Designing a minibinder for an MPN domain-containing protein

The target is an MPN domain-containing protein from Gammaproteobacteria.

Target sequence: MTQIISIPRTLANRLLTLAQLTPDTEVCGLISNNTEDKYQVYPVNNIANNAHSIFEMDPQQQINAFKLIREKQQTLFAIYHSHPDSDATPSAKDLHDAAYKDTLNIIISLSTEGVLDMRAYFYQQDKIEAVDLIIE

Starting binder: QPEIRFALILGRKGGRSHIRAYPIPPGAAEDLEDVDPNDPEASERRLKRLLKKRPGNKTYQRAYKLFLESQQ

This is the structural model for those sequences.
């Protein structure tokens, strides 16, 4: 059984823009929402030594994002990151290093020149559950 | 930061829905935003129209190939 996650055009376009504007590194960040479907994106620096193929969120920026999410009375909706050269599936490292279990993960692939692909997954202990991602 | 505008298309592969996107040049975006990205017939008509106007555009060629693969 596959979950269906619906996001607004504006959120999708924002994430795609973030990835397309920095096509040579994995961009990453947090997304929050509330029960009224109001979304906020918090880009954070990727501090990995090999930022082309791996992401590691800046810990201070991550902490600051959670503080802002709390202040806006929202909750974490998803973590996002991009793949400059691979498809939009989680890598073994993505699963191994996932800090937030039972959280939606949105992956944006730029591996096909000029055509981006966005997919979503729930990460659980040692398994991925792919979800259907649609536009509201 | 500048915001890039994308034509959004629902893709399906192996029973999983995902979002495909290709950038829209400035000044050309108005007609493309009226297309429901969850409507595959409308998305195909838009791609065919774009390819008819610019048959050598590599982005549109790739987007159309990926769209057809998603309908299998």
């Amino acid at each position: 059984m596959t979950q269906i996650i619906s996001i607004p055009r504006t959120l999708a376009n924002r994430l795609l823009t973030l990835a397309q504007l920095t096509p040579d590194t994995e961009v990453c960040g947090l997304i929050s929402n509330n029960t009224e479907d109001k979304y906020q994106v918090y880009p954070v620096n990727n501090i990995a030594n090999n930022a082309h193929s791996i992401f590691e969120m800046d810990p201070q920026q991550q902490i600051n994002a959670f503080k802002l999410i709390r202040e806006k009375q929202q909750t974490l909706f998803a973590i996002y990151h991009s793949h400059p050269d691979s498809d939009a599936t989680p890598s073994a490292k993505d699963l191994h290093d996932a800090a937030y279990k039972d959280t939606l993960n949105i992956i944006i692939s730029l591996s096909t020149e000029g055509v981006l692909d966005m997919r979503a997954y729930f990460y659980q202990q040692d398994k991925i559950e792919a979800v259907d991602l649609i536009i509201e | 930061q500048p915001e890039i505008r994308f034509a959004l298309i629902l893709g399906r592969k192996g029973g999983r829905s995902h979002i495909r996107a290709y950038p829209i040049p400035p000044g050309a975006a108005e007609d493309l935003e009226d297309v429901d990205p969850n409507d595959p017939e409308a998305s195909e008509r838009r791609l065919k129209r774009l390819l008819k106007k610019r048959p050598g555009n590599k982005t549109y060629q790739r987007a159309y190939k990926l769209f057809l693969e998603s309908q299998q």

All structures and binding effects described here are computed predictions, and none has been measured.

Problem 1. What does E3L+S17N+H18K+I19F do to the starting binder?

Solution. The modelled interface deteriorates sharply, and no reliable placement emerges. In the starting design, which is kept, binder Glu3 and His18 hydrogen-bond to target Asn13 and Asp117. Binder Ser17 and Ile19, in the second strand, pair backbones with target Leu133 and Met118. Ile19 also nestles among hydrophobic side chains, where phenylalanine may fit poorly, though no mutation is tested alone.

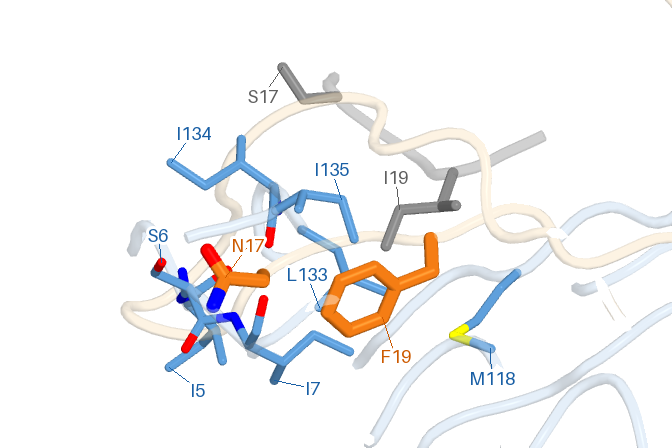
I19F and S17N overlaid on the earlier pose near target Ile7, Met118 and Leu133, with old side chains gray, new ones orange and target residues blue. Dashes in these pictures mark polar contacts in a single prediction; some don't hold up in repeat predictions, and the text doesn't count them.

Problem 2. How does the starting design respond to R16V+P23A?

Solution. The modelled interaction gets much stronger, making this the best design so far. In the binder's second strand, Val16 keeps arginine's contact with target Ala130 but loses its hydrogen bond to target Thr2. Binder position 23 only grazes the target before and after. Valine favors strands and proline disrupts them, so both mutations may steady the pairing strand.

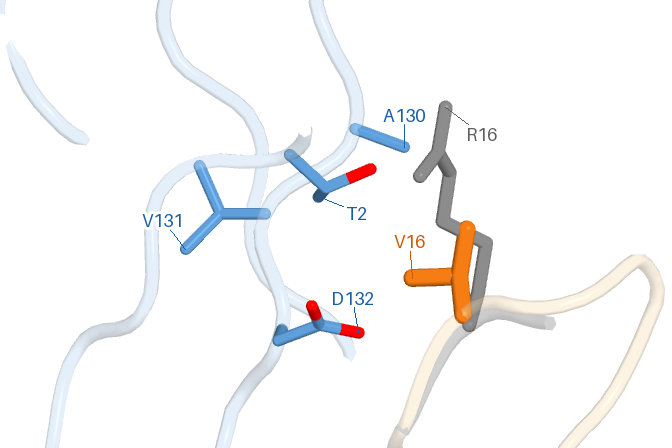
R16V beside target Thr2, Ala130 and Asp132.

Problem 3. What follows when P2F+R62T is added to the best design so far?

Solution. The modelled interaction gets weaker, and the pair is dropped. Arg62, in the binder's second helix, lies against target Thr112 and Glu113 and hydrogen-bonds to the latter's backbone. The shorter threonine touches target Val115 instead, perhaps a poor trade. Binder Phe2 merely brushes target Leu21. A salt bridge also forms between binder Arg20 and target Asp117, without rescuing the variant.

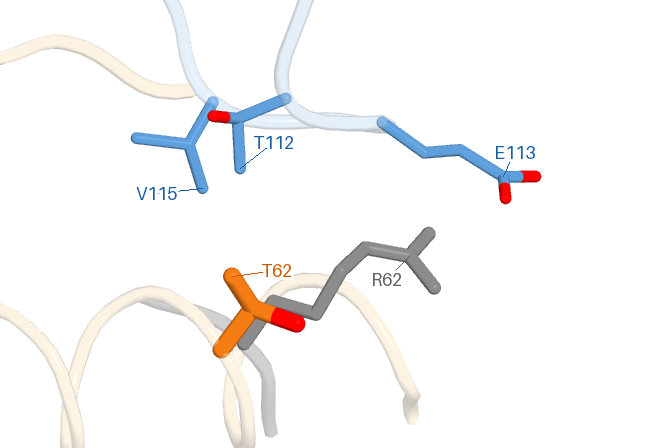
R62T with target Thr112, Glu113 and Val115.

Problem 4. What is the effect of D31E+E69A?

Solution. The modelled interface deteriorates greatly, so neither is kept. Neither binder position, loop residue 31 or helix residue 69, holds a steady target contact before or after. Elsewhere, target Arg9 loses contacts with binder Val35 and Pro37 and bonds to the backbone of binder Phe6. This suggests an indirect rearrangement, whose cause the contacts do not reveal.

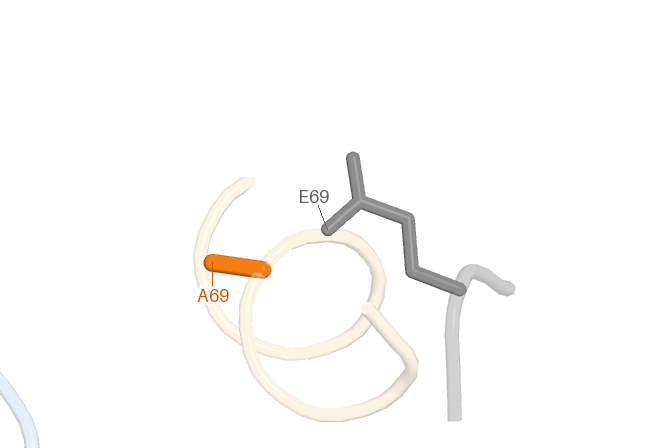
E69A with the old binder overlaid on the new pose and no target residue near enough to draw.

Problem 5. How does P2E+G11A+A28D fare?

Solution. The modelled interface improves, and all three mutations carry forward. Binder Glu2 skims target Thr17 and Leu21 as proline did, while positions 11 and 28 still make no lasting contact. Target Asp117 gains packing from binder His18 and a salt bridge from binder Arg20. That bridge also appeared in round 3, so the contacts do not clearly explain the gain.

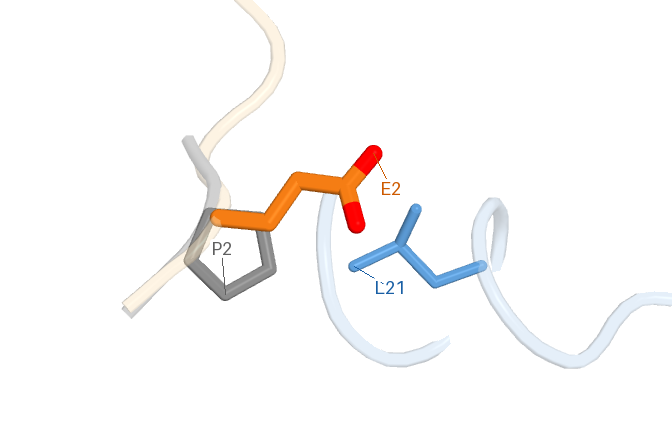
P2E near target Leu21.

Problem 6. What happens with E2L+I4H+H18M+A21R?

Solution. A far weaker modelled interaction results, with no dependable pose, and the set is discarded. Previously, binder loop residue Ile4 rested on Gln20 and Leu21 of the target helix. Binder strand residue Ala21 touched target Leu16 while pairing backbones with target Leu116. Arginine may be too large for that space, though histidine at position 4 could also disturb the packing.

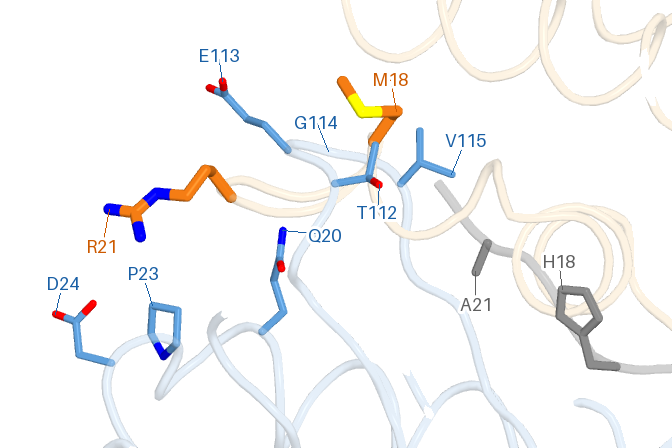
A21R and H18M overlaid on the earlier pose, with target Gln20, Gly114 and Val115.

Problem 7. Where does H18M+V35W leave the design?

Solution. The modelled interface is about as good as before, and the pair is not adopted. Binder Met18 still lies against target Asp117 and Arg119 but lacks histidine's hydrogen bonds to them, which suggests those bonds are dispensable. Binder Trp35 keeps the loop's bond to target Arg9, a backbone contact that needs no particular side chain.

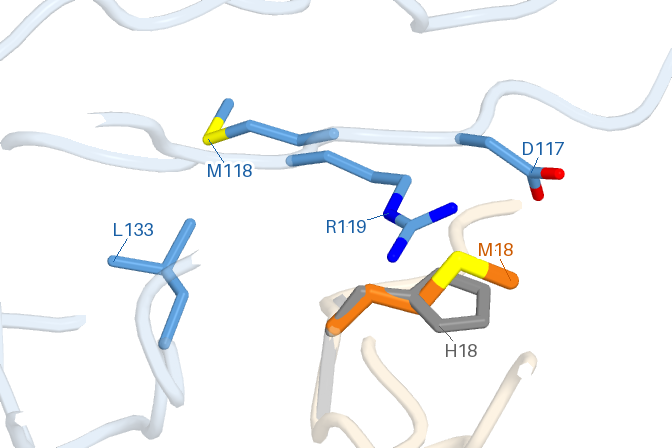
H18M beside target Asp117 and Arg119.

Problem 8. What comes of E2K+I4P+N38Y?

Solution. The modelled interaction becomes much weaker, and the mutations are dropped. The backbone of binder Ile4 hydrogen-bonds to target Asn13 and Thr17, whereas Pro4 only rests against Thr17. Proline's rigidity and missing amide hydrogen plausibly upset this loop, and nearby binder Phe6 loses its bond to Asn13 too. Binder Tyr38 preserves asparagine's bond to the backbone of target Ile135.

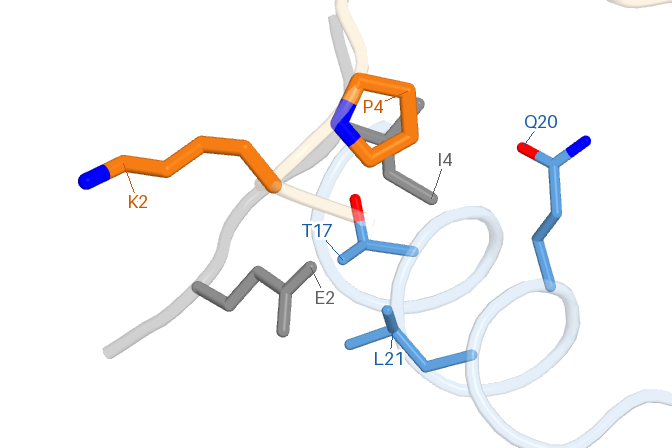
I4P and E2K with target Thr17, Gln20 and Leu21.

Problem 9. What does L10R+S17D+A21G+Y22F change?

Solution. The modelled interface improves, and this variant becomes the best design so far. Binder Arg10 keeps leucine's contact with target Ile134. Binder Asp17 retains serine's backbone bonds and adds packing against Ile134, despite the like charge of target Asp132 nearby. Binder Gly21 gives up target Leu16 but still pairs with Leu116, and binder Phe22 settles onto target Val115. The added packing along the strand may help, but no mutation can be credited alone.

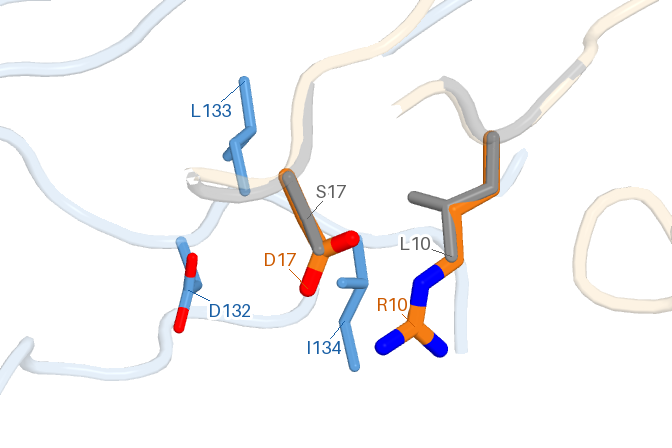
S17D and L10R beside target Asp132, Leu133 and Ile134.

Problem 10. How does this design take E2K+R10A+K13D+G21Q?

Solution. Its modelled interface deteriorates severely, leaving no trustworthy pose, and the set is rejected. Binder Lys13 sat near target Arg119, so aspartate might have been expected to relieve repulsion. However, glutamine adds bulk where binder Gly21 pairs with target Leu116. Crowding would fit round 6, although binder Glu2 and Arg10 also had contacts to lose.

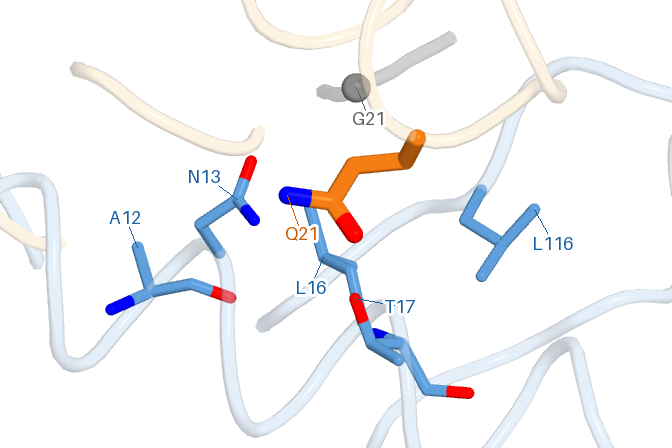
G21Q overlaid on the earlier pose near target Leu16 and Leu116.

Problem 11. What results from E3W+F6V?

Solution. The modelled interaction weakens, so both are left behind. Phe6, in the binder's first strand, spreads over target helix residues Asn13, Leu16, Thr17 and Gln20, a surface that valine hardly reaches. Binder Trp3 loses glutamate's hydrogen bond to Asn13, and the backbone bonds of binder Ile4 disappear. Either mutation could loosen the hold on this helix.

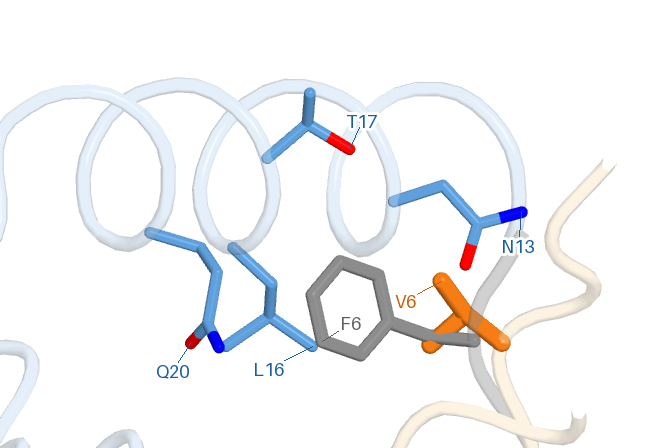
F6V facing target Asn13, Leu16, Thr17 and Gln20.

Problem 12. How does F22L+A23V+V35R+N38S compare with the best design so far?

Solution. Its modelled interaction is much weaker, and it is set aside. Binder Val23 gains a backbone bond to target Gly114, but binder Leu22 only grazes target Val115. In the binder's loop, Arg35 and Ser38 lose the bonds to target Arg9 and Ile135, respectively. Since tryptophan was tolerated at position 35, arginine may be repelled by Arg9.

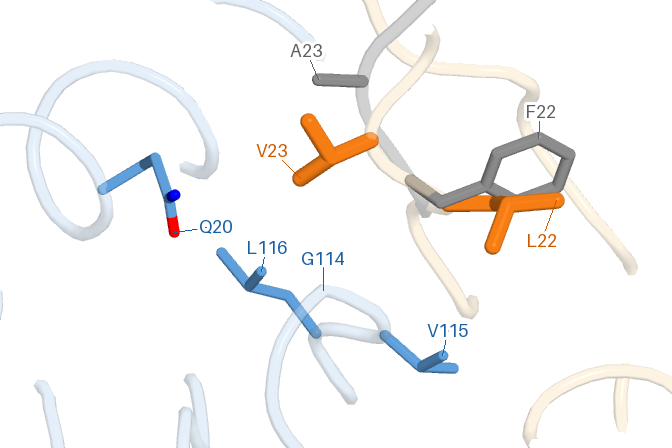
A23V and F22L near target Gly114 and Val115.

Problem 13. What does F6S+R10L+R20N+T59K bring?

Solution. The modelled interface deteriorates heavily, no pose is well supported, and nothing carries forward. Serine removes the binder's Phe6 ring from the target helix, a likely cost given round 11. Binder Arg10, Arg20 and Thr59 had touched target Ile134, Val115 and Gly114, respectively, so the blame may be shared.

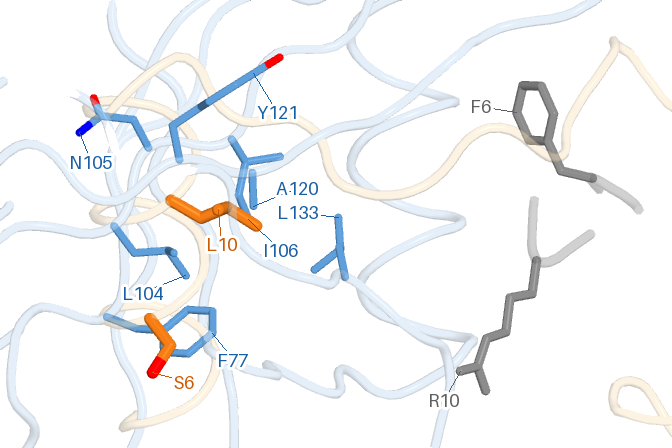
F6S and R10L overlaid on the earlier pose, with target Phe77, Tyr121 and Leu133.

Problem 14. What is the outcome of R20L+E33D?

Solution. The modelled interaction is essentially unchanged, and the best design so far stands. Binder Leu20 keeps arginine's contact with target Val115 and also touches Asp117, suggesting that this strand position does not need a positive charge. Binder loop residue 33 stays acidic and only brushes target Arg9.

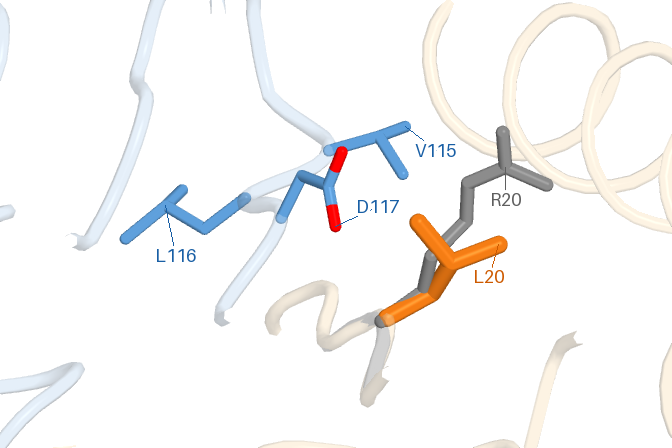
R20L alongside target Val115, Leu116 and Asp117.

Problem 15. How does I4T+F6W+F22S turn out?

Solution. This round greatly weakens the modelled interaction and yields no reliable placement, so it is discarded. Binder Ile4 and Phe6 had covered the target helix, and binder Phe22 lay on target Val115. Threonine and serine offer less hydrophobic surface, while tryptophan may not fit where phenylalanine did. Their separate effects are unknown.

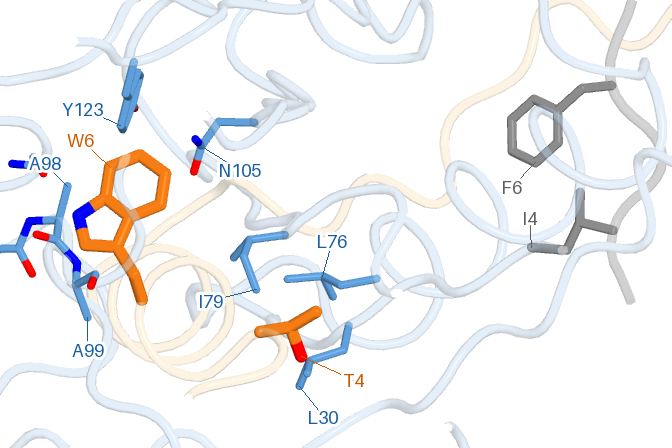
F6W and I4T overlaid on the earlier pose, with target Leu76, Ile79 and Tyr123.

Problem 16. What happens after V16Y+D17M+G21Y+E33D?

Solution. The modelled interface deteriorates steeply, the pose is uncertain, and the variant is dropped. Binder Val16, Asp17 and Gly21 all belong to the pairing strand, meeting target Ala130, Leu133 and Leu116. E33D was tolerated in round 14, which points toward the strand mutations. Tyrosine at position 21 may crowd the target, as suspected for arginine and glutamine.

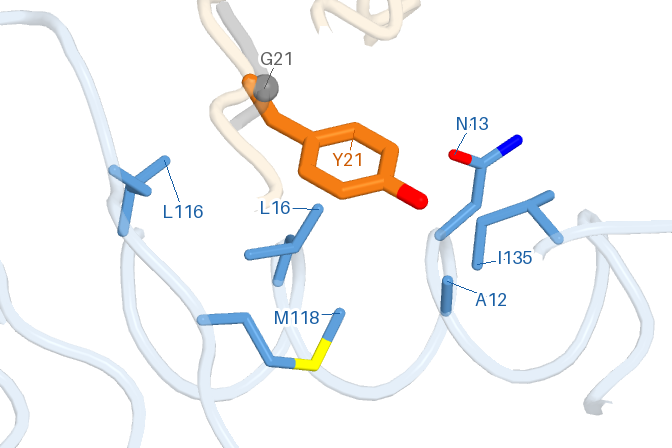
G21Y among target Ala12, Leu16, Leu116 and Met118.

Problem 17. What effect does D17V+R20L+P37W have?

Solution. The modelled interaction gets far weaker, and none is retained. Binder Val17 keeps aspartate's backbone bonds and packing, and R20L was tolerated earlier. Binder Pro37, however, fitted against target Arg9 and Ile135, whereas Trp37 just skims Arg9. Binder Ile19 also loses target Ile7 and Ile134. The loop mutation is a plausible but unproven cause.

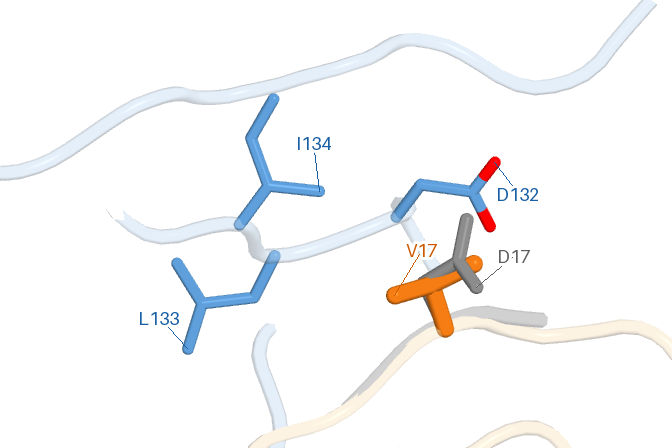
D17V beside target Asp132, Leu133 and Ile134.

Problem 18. How does the design respond to F6N+L8Q+I19Y+R20W?

Solution. A large deterioration of the modelled interface rules out this set, and the binder adopts a different pose. Binder Asn6 and Gln8 hold none of their predecessors' contacts. Binder Tyr19 leaves the target strands for Arg14, and binder Trp20 moves from target Val115 onto the same helix. Making hydrophobic anchors more polar may undermine the original fit.

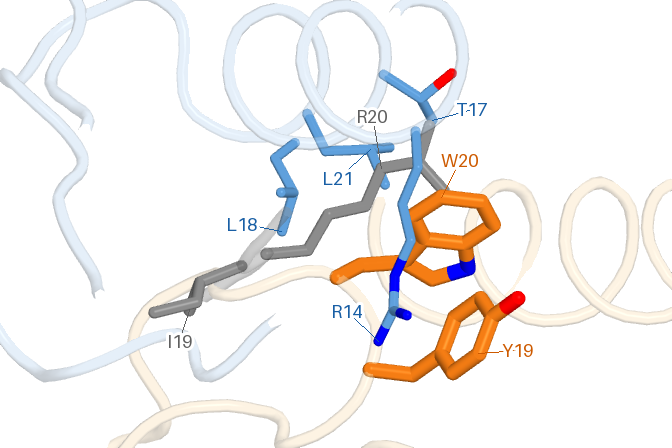
I19Y and R20W with target Arg14, Thr17, Leu18 and Leu21, the old binder overlaid on the new pose.

Problem 19. What does R12V+I19V+A23E+D36R do?

Solution. The modelled interaction is much weaker, with no dependable pose, and the set is not kept. Binder Arg12, Ala23 and Asp36 had only glancing contacts, while binder Ile19 was tucked against target Ile7, Leu133, Ile134 and Ile135. Valine may underfill that patch, though the three charge changes could matter too.

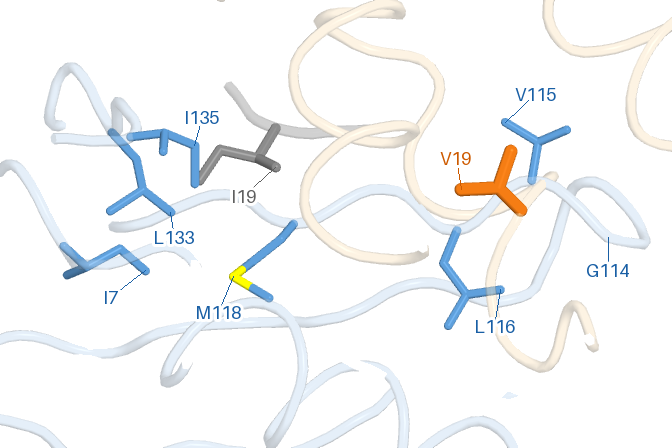
I19V overlaid on the earlier pose near target Ile7, Met118, Leu133 and Ile135.

The best design overall comes from round 9 and combines R16V+P23A, P2E+G11A+A28D and L10R+S17D+A21G+Y22F. Its modelled interface is far better than the starting one and is predicted with confidence.

Final binder: QEEIRFALIRARKGGVDHIRGFAIPPGDAEDLEDVDPNDPEASERRLKRLLKKRPGNKTYQRAYKLFLESQQ

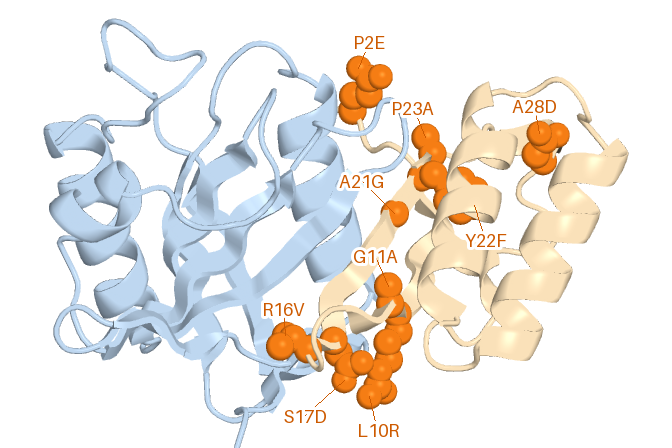
The final complex, with the target pale blue, the binder pale orange and side chains that differ from the start as orange spheres.

For this target, the predictions favor a binder strand whose backbone at positions 17, 19 and 21 pairs with target Leu133, Met118 and Leu116. Side-chain preferences are inferences, since mutations came in groups. Along that binder strand, they point to valine at 16, isoleucine at 19 for the hydrophobic patch, glycine or alanine at 21, and phenylalanine at 22 against target Val115. Binder positions 18 and 20 appear more forgiving, accepting methionine and leucine.

Around the strand, the predictions favor binder Ile4 and Phe6 covering the target helix, with their backbone bonds to target Asn13 intact. They also favor binder Leu8 and Pro37 against target Arg9 and Ile135, and a long binder Arg62 reaching target Glu113. The changes to avoid are bulk at binder positions 21 and 37, proline at 4, replacement of Phe6 or Ile19, and anything that pulls the binder's loop at 35 to 38 away from target Arg9 and Ile135.